The starting design is a 91-residue minibinder that lays one of its strands alongside the C-terminal strand of its target, a phage gp6-like head-tail connector protein.

Target sequence: MIIKELNAPEKTLINIKELREFLRIDSEVFDESIKQSLKAAITEFENRTNRILVKNNYEISFFNERVVLAPFNSLENAQFKAEFKTNSNVLYCEGSGRMIVNLGYEELPEDIKLWLKNYCLHAFENTSFPNISKALINRYKISFF

Starting binder: SKKKVKIKFTKDNKLKILVDGKVVEEYDFEEIGIPEEDAGFEKEVDVEMDPGDIYNFLFKLPSGLFLYLSIEMDEDGNVHVKEINVMKLVV

Computed backbone of the complex, before any changes:
Amino acid sequence: MIIKELNAPEKTLINIKELREFLRIDSEVFDESIKQSLKAAITEFENRTNRILVKNNYEISFFNERVVLAPFNSLENAQFKAEFKTNSNVLYCEGSGRMIVNLGYEELPEDIKLWLKNYCLHAFENTSFPNISKALINRYKISFF
Amino acid sequence: SKKKVKIKFTKDNKLKILVDGKVVEEYDFEEIGIPEEDAGFEKEVDVEMDPGDIYNFLFKLPSGLFLYLSIEMDEDGNVHVKEINVMKLVV
């Protein structure tokens, strides 16, 4: 599966000032390091949950595979697609094809936001992220049976 | 504390949710939108849940449709269904 953002990200999920306050940093000198840590946090969360956090239009190409992604907002375009199923917020697709879909959160849930901030804290301090973070991952992941 | 939660689809077309062996939720297949062609579907899944946990499930039905089920355990240890529906075909 190949996922491409179609628009440039307009805003960060968490304001840089808010991140500095959480990290107890009172200087802008570290802003680029903090932003990089946030990008890593977003990538890690998305990989572990199959959730897309940044609301955008995405081009998704898939080849003889199952696609399960959330939150699903709308189908914008589809070309040569297989079977496509949704519910209130989960996208399921199986087969091969290409589609343009709107995914991601209009407003980021506060528990995800806190998870991202804690990830940044531990990454910035070069410490391990606690096992407690797995409970939040479980709350958002989707189990297939 | 952690409780044993079972999700059970029965031959008599019921979806049951059990907490520590006690049925706390029960749905007829028809009322949750499972079509007649999936009648008699049987499945059993066990998970352990703590207060605050959410589990989200996709169950593949014999017809090829999917049932989406989301359950939550509240702070008092009670299990609630957050969402239950058959996924709609879109196209």
């Amino acid at each position: 599966m190949i996922i491409k953002e179609l628009n440039a990200p307009e805003k960060t999920l968490i304001n840089i000032k808010e991140l500095r306050e959480f990290l107890r940093i009172d200087s802008e000198v570290f802003d680029e390091s903090i932003k990089q840590s946030l990008k890593a946090a977003i990538t890690e969360f998305e990989n572990r949950t199959n959730r897309i956090l940044v609301k955008n239009n995405y081009e998704i190409s898939f080849f003889n595979e199952r696609v399960v992604l959330a939150p699903f907002n709308s189908l914008e375009n589809a070309q040569f697609k297989a079977e496509f199923k949704t519910n209130s917020n989960v996208l399921y697709c199986e087969g091969s094809g290409r589609m343009i879909v709107n995914l991601g959160y209009e407003e980021l849930p506060e528990d995800i936001k806190l998870w991202l901030k804690n990830y940044c804290l531990h990454a910035f301090e070069n410490t391990s992220f606690p096992n407690i973070s797995k409970a939040l991952i479980n709350r958002y992941k989707i189990s297939f049976f | 504390s952690k409780k044993k939660v079972k999700i059970k689809f029965t031959k008599d077309n019921k979806l049951k949710i059990l907490v520590d062996g006690k049925v706390v939720e029960e749905y007829d297949f028809e009322e949750i939108g499972i079509p007649e062609e999936d009648a008699g579907f049987e499945k059993e899944v066990d998970v352990e849940m703590d207060p605050g946990d959410i589990y989200n499930f996709l169950f593949k039905l014999p017809s090829g449709l999917f049932l989406y089920l989301s359950i939550e355990m509240d702070e008092d240890g009670n299990v609630h269904v957050k969402e239950i529906n058959v996924m709609k075909l879109v196209v």

Binder Asn56, Leu58 and Lys60 pair through their backbones with target Ser143 and Phe145, and nearby binder side chains gather around that phenylalanine. The binder's tail runs along the target loop from Phe84 to Val90. All structures here are computed, and each change in binding reflects how a prediction rates the interface, with nothing measured. Mutations are always in the binder.

Once glutamate 83 to aspartate is introduced, the predicted interaction stays about the same. Glu83 hydrogen-bonds to target Ser88, which the shorter aspartate only grazes, so that bond seems to matter little. The starting design remains the running best.

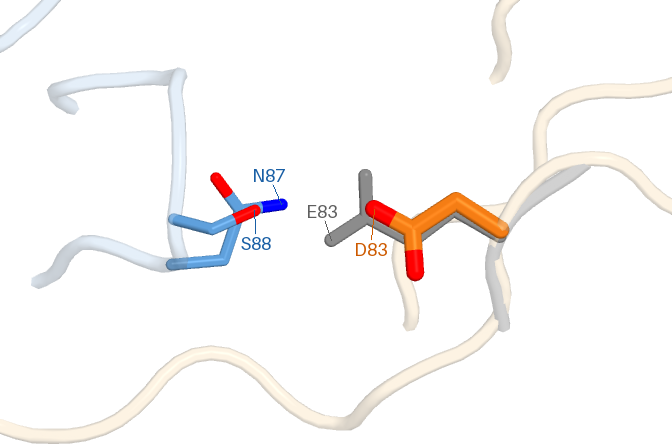
Glutamate 83 to aspartate beside target Asn87 and Ser88, with the old side chain gray, the new one orange and target residues blue. These views use one predicted model apiece and draw its polar contacts as dashes; only those that persist from model to model count as bonds in the text.

Provided valine 45 to methionine and leucine 58 to alanine are present, the binder's hold is expected to tighten. Met45 rests on target Phe145, as the valine does. Ala58, in the pairing strand, gives up leucine's contacts with target Val68 and Ile142 but keeps Phe144 and the backbone bonds. A smaller side chain may let the strands settle together, though either mutation could be responsible. Both are carried forward.

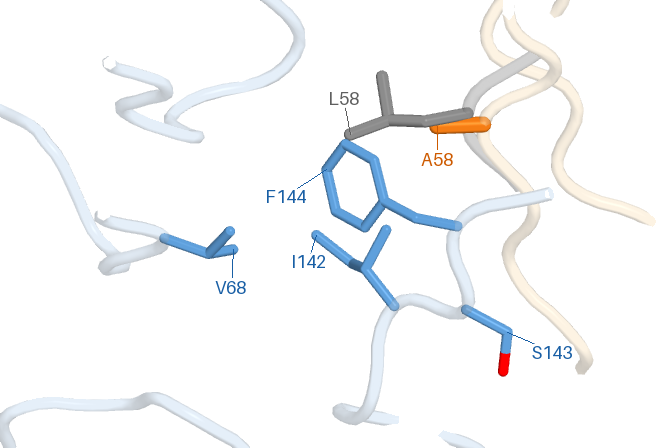
Leucine 58 to alanine, with target Val68, Ile142, Ser143 and Phe144.

Benchmarked against the running best, the variant with leucine 18 to isoleucine, methionine 45 to valine and tyrosine 68 to glutamate ranks lower for predicted binding. Position 18 has no lasting target contact, and Val45 still meets target Phe145. Glu68 trades tyrosine's packing on target Ser88 and Ile142 for hydrogen bonds to Ser88 and Tyr92, while the binder's tail releases target Thr86. The cost cannot be assigned to one mutation, and none is kept.

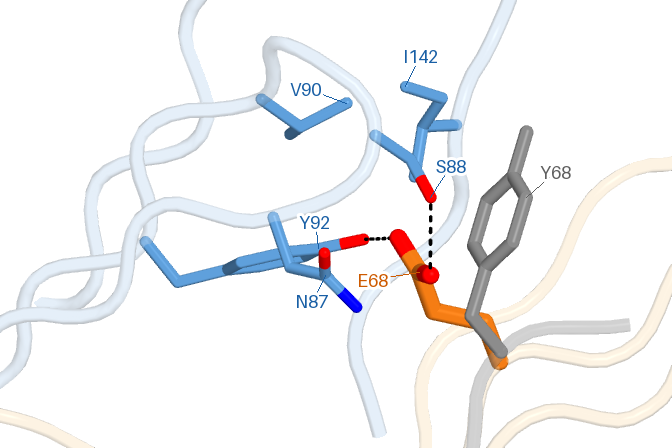
Tyrosine 68 to glutamate, with target Asn87, Ser88, Val90, Tyr92 and Ile142.

Once phenylalanine 59 to methionine, lysine 60 to isoleucine and asparagine 85 to aspartate are introduced, the modelled interaction weakens sharply. Met59 stays on target Phe145, but Ile60 loses the backbone bond to it and leans on target Arg66. Asp85 touches target Asn87 without the former hydrogen bond. Fraying at the end of the strand pairing is one plausible cause, and the variant is dropped.

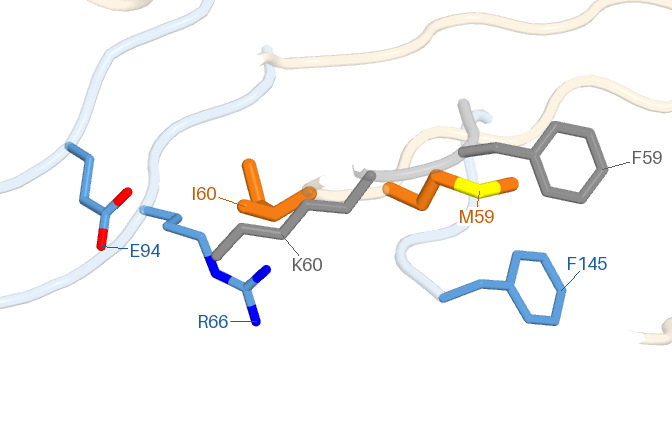
Lysine 60 to isoleucine and phenylalanine 59 to methionine, with target Arg66, Glu94 and Phe145.

Provided isoleucine 54 to leucine is present, the predicted hold tightens. Both isomers lie against target Arg139, but now binder Glu72 forms a salt bridge with that arginine and binder Tyr68 reaches target Val90. Moving the branch away from the backbone may seat the arginine better. This becomes the running best.

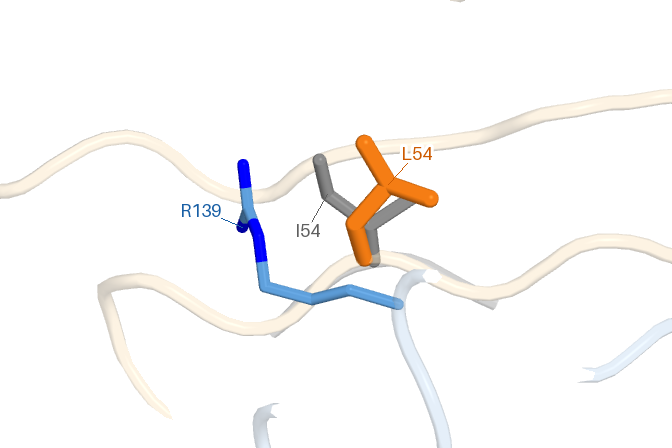
Isoleucine 54 to leucine, with target Arg139.

Set against the running best, the variant with tyrosine 55 to arginine, alanine 58 to leucine and phenylalanine 66 to arginine ranks far lower for predicted binding. Arg55 still touches target Asn138, and Leu58 recovers its earlier contacts. The binder's new Arg66 leaves target Phe144 and gains a salt bridge to Glu94, but sits near the target's own Arg66. Charge repulsion and lost hydrophobic packing may contribute, though the mutations are not separated. None is kept.

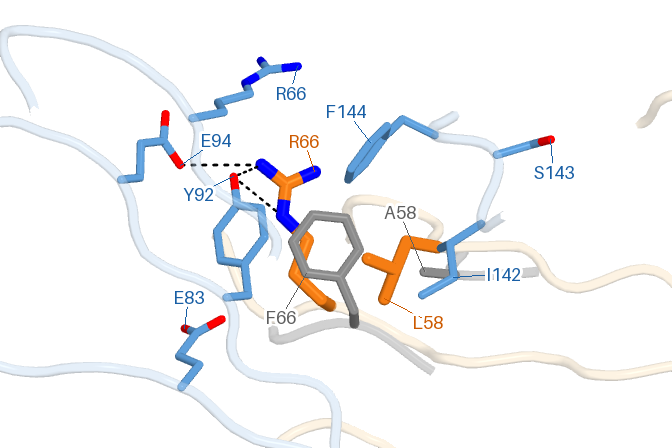
Alanine 58 to leucine and phenylalanine 66 to arginine, with target Arg66, Glu83, Tyr92, Glu94, Ile142, Ser143 and Phe144.

Once tyrosine 68 to glutamate is introduced alone, the computed interaction weakens greatly. The ring's packing on target Val90 and Ile142 gives way to a hydrogen bond with Tyr92, and binder Glu83 and Asn85 lose their bonds to the target loop. In this setting, a carboxylate seems a poor exchange for that hydrophobic cover. Tyr68 stays.

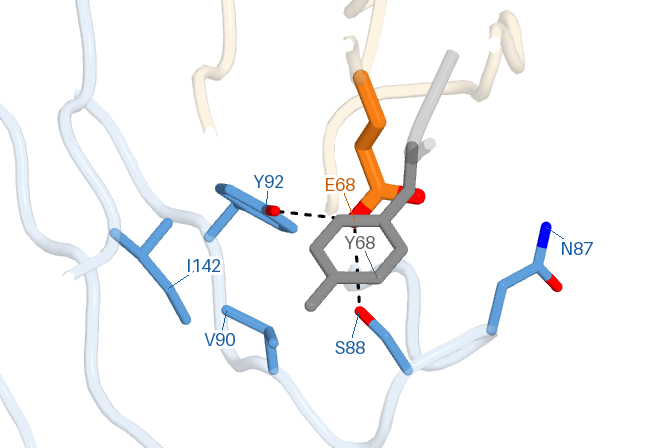
Tyrosine 68 to glutamate, with target Asn87, Ser88, Val90, Tyr92 and Ile142.

Provided leucine 54 to phenylalanine and alanine 58 to glycine are present, the hold is predicted to loosen. Phe54 still lies on target Arg139, but binder Gly52 loses its bond to that arginine. Gly58 keeps the strand pairing yet has no methyl group for target Phe144. Extra bulk at 54 or extra flexibility at 58 could explain it, and both are discarded.

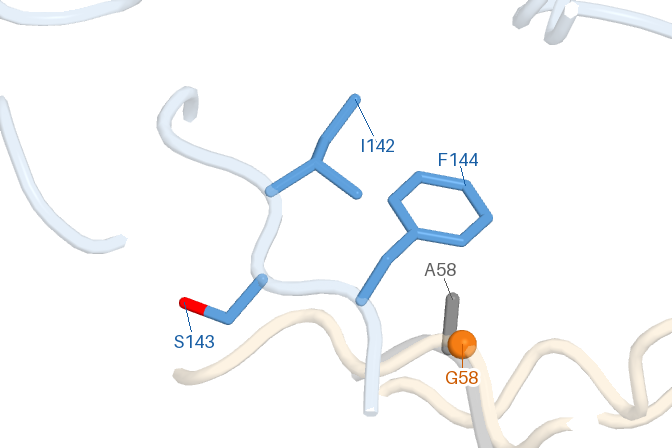
Alanine 58 to glycine, with target Ile142, Ser143 and Phe144.

Compared with the running best, the tyrosine 55 to asparagine variant ranks lower for predicted binding. Tyrosine rests against target Asn138, whereas asparagine scarcely reaches it. The ring's length and broad face probably matter, so Tyr55 stays.

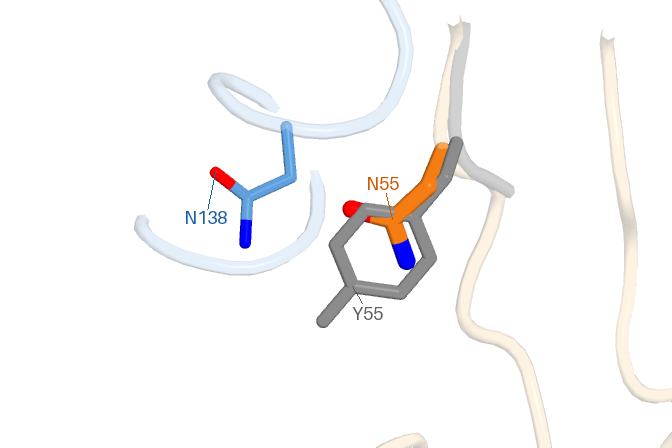
Tyrosine 55 to asparagine, with target Asn138.

Once asparagine 56 to valine, glycine 64 to tyrosine and tyrosine 68 to asparagine are introduced, the predicted interaction falls steeply, and the binder cannot be placed reliably. In the running best, Asn56 hydrogen-bonds to the backbone of target Arg139 and Lys141, which a valine side chain cannot do. Gly64 only brushes target Lys85, and Tyr68 covers target Val90 and Ile142. Any of these changes could contribute, and the variant is dropped.

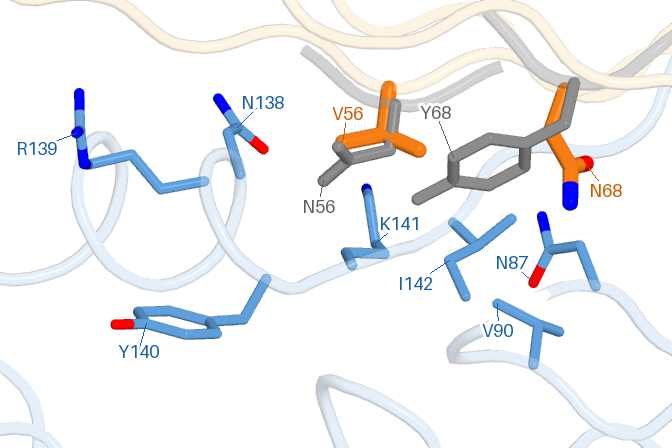
Asparagine 56 to valine and tyrosine 68 to asparagine, laid onto the earlier design's pose, with target Asn87, Val90 and Asn138 through Ile142.

Provided asparagine 56 to glutamine and phenylalanine 57 to glutamine are present, the expected hold loosens drastically, again without a trustworthy pose. Gln56 keeps the amide but may overshoot the target backbone, while Gln57 removes a ring that lies on target Ser143 and Phe145. Neither is kept.

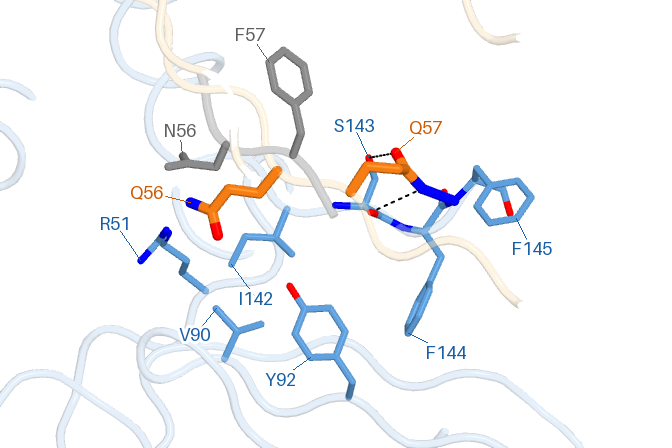
Asparagine 56 and phenylalanine 57 to glutamine, with target Arg51, Val90, Tyr92 and Ile142 through Phe145.

Benchmarked against the running best, the methionine 87 to glutamate variant ranks far lower for predicted binding. Methionine spreads across target Lys85, Thr86, Asn87 and Val90. Glutamate hydrogen-bonds to Asn87 but lets go of Thr86 and Val90, and binder Tyr68 loses target Val90 too. With these neighbours, the polar gain apparently fails to repay the lost packing, so Met87 stays.

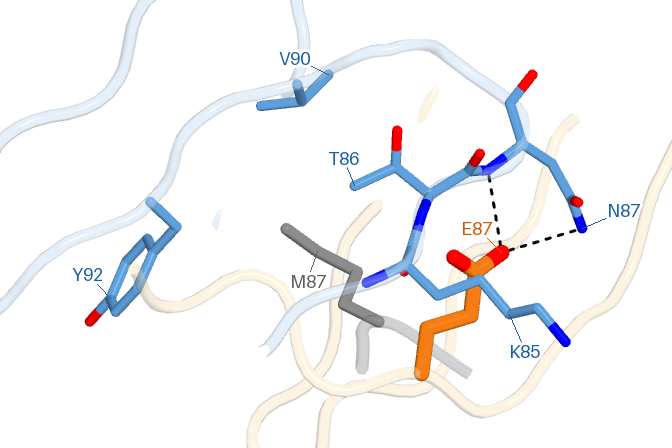
Methionine 87 to glutamate, with target Lys85, Thr86, Asn87, Val90 and Tyr92.

Once glycine 52 to lysine is introduced, the modelled interaction weakens severely and the binder's position becomes uncertain. Gly52 bonds through its backbone to target Arg139. Lysine may disfavor the necessary backbone shape or repel the arginine, and the glycine is retained.

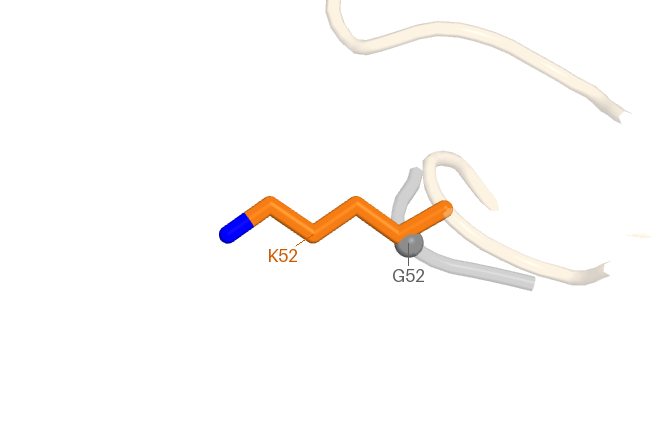
Glycine 52 to lysine, with no target residue close enough to be drawn.

Provided glutamate 72 to methionine and glutamate 83 to glycine are present, the predicted hold loosens greatly, leaving no dependable pose. The side chains that bond to target Arg139 and Ser88, respectively, are gone. Since the Ser88 bond seemed dispensable earlier, the lost salt bridge or a glycine destabilizing its strand looks likelier to be the cause. The running best stands.

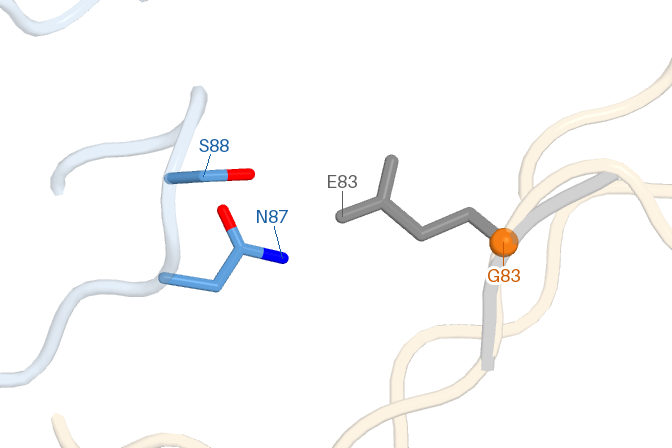
Glutamate 83 to glycine, laid onto the earlier design's pose, with target Asn87 and Ser88.

Set against the running best, the variant with phenylalanine 66 to valine, tyrosine 68 to glutamate and methionine 87 to glutamate ranks higher for predicted binding. The pose shifts. Val66 keeps phenylalanine's contacts with target Tyr92 and Phe144. Both glutamates give up target Val90 and pack on Tyr92, with Glu68 hydrogen-bonding to Ser88 and Tyr92, and Glu87 to Ser88 and the loop backbone. Binder Glu72 and Glu83 lose their bonds to the target. Each new glutamate is costly alone, so the gain seems to depend on the combination, perhaps because valine makes room for the shift. All three are carried forward.

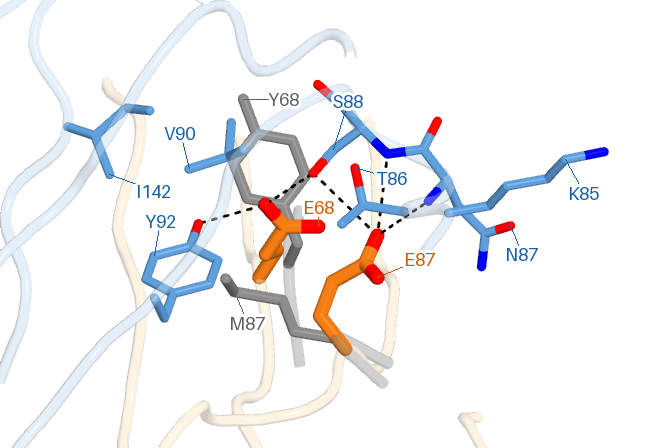
Methionine 87 and tyrosine 68 to glutamate, with target Lys85 through Ser88, Val90, Tyr92 and Ile142.

Once tyrosine 55 to asparagine, aspartate 76 to asparagine and histidine 80 to phenylalanine are introduced, the computed interaction weakens. Positions 76 and 80 make no persistent target contact. Tyr55 both packs on and hydrogen-bonds to target Asn138 in this pose, and asparagine hardly reaches it. That echoes the earlier single mutation, making position 55 the likely cause. The variant is dropped.

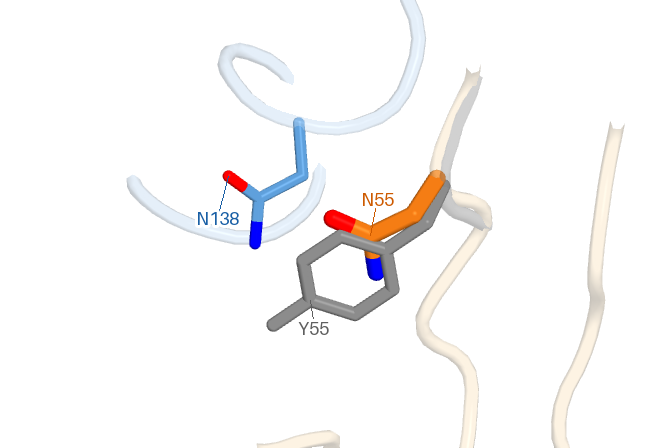
Tyrosine 55 to asparagine, with target Asn138.

The best design overall carries Met45, Leu54, Ala58, Val66, Glu68 and Glu87. It is predicted to bind far better than the start, with a confidently modelled interface in which binder Val90 now pairs through its backbone with target Tyr92 and Glu94.

Final binder: SKKKVKIKFTKDNKLKILVDGKVVEEYDFEEIGIPEEDAGFEKEMDVEMDPGDLYNFAFKLPSGLVLELSIEMDEDGNVHVKEINVEKLVV

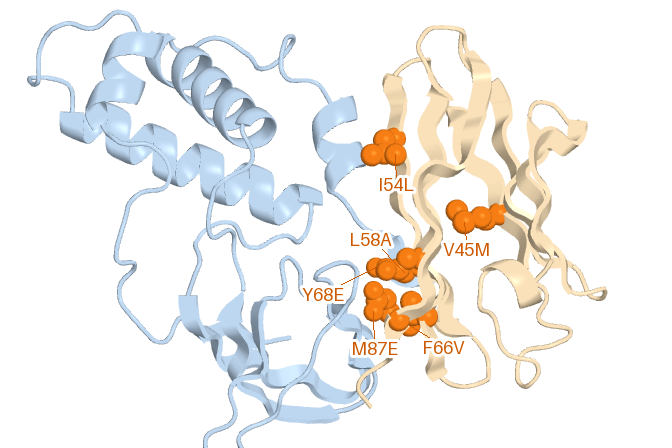
The whole final complex, with the target pale blue, the binder pale orange and side chains that differ from the start as orange spheres.

The predictions favor a binder that pairs a strand with target Ser143 through Phe145, using positions 56, 58 and 60, and surrounds Phe145 with nonpolar surface from Met45, Phe57 and Phe59. Near target Asn138 and Arg139, they favor glycine at 52, leucine at 54, tyrosine at 55 and the short amide of Asn56. Against target Tyr92 and Phe144, modest hydrophobic side chains such as Ala58 and Val66 do well, although those preferences come from combined mutations.

The target loop around Ser88 accepts either packing from binder Tyr68 and Met87 or, in the shifted pose with Val66, hydrogen bonds from glutamates at both positions. The predictions argue against introducing either glutamate alone, putting lysine at 52 or shortening Tyr55 to asparagine. More tentatively, they disfavor replacing Asn56, disturbing the strand pairing at 60 or placing arginine at 66, close to the target's Arg66.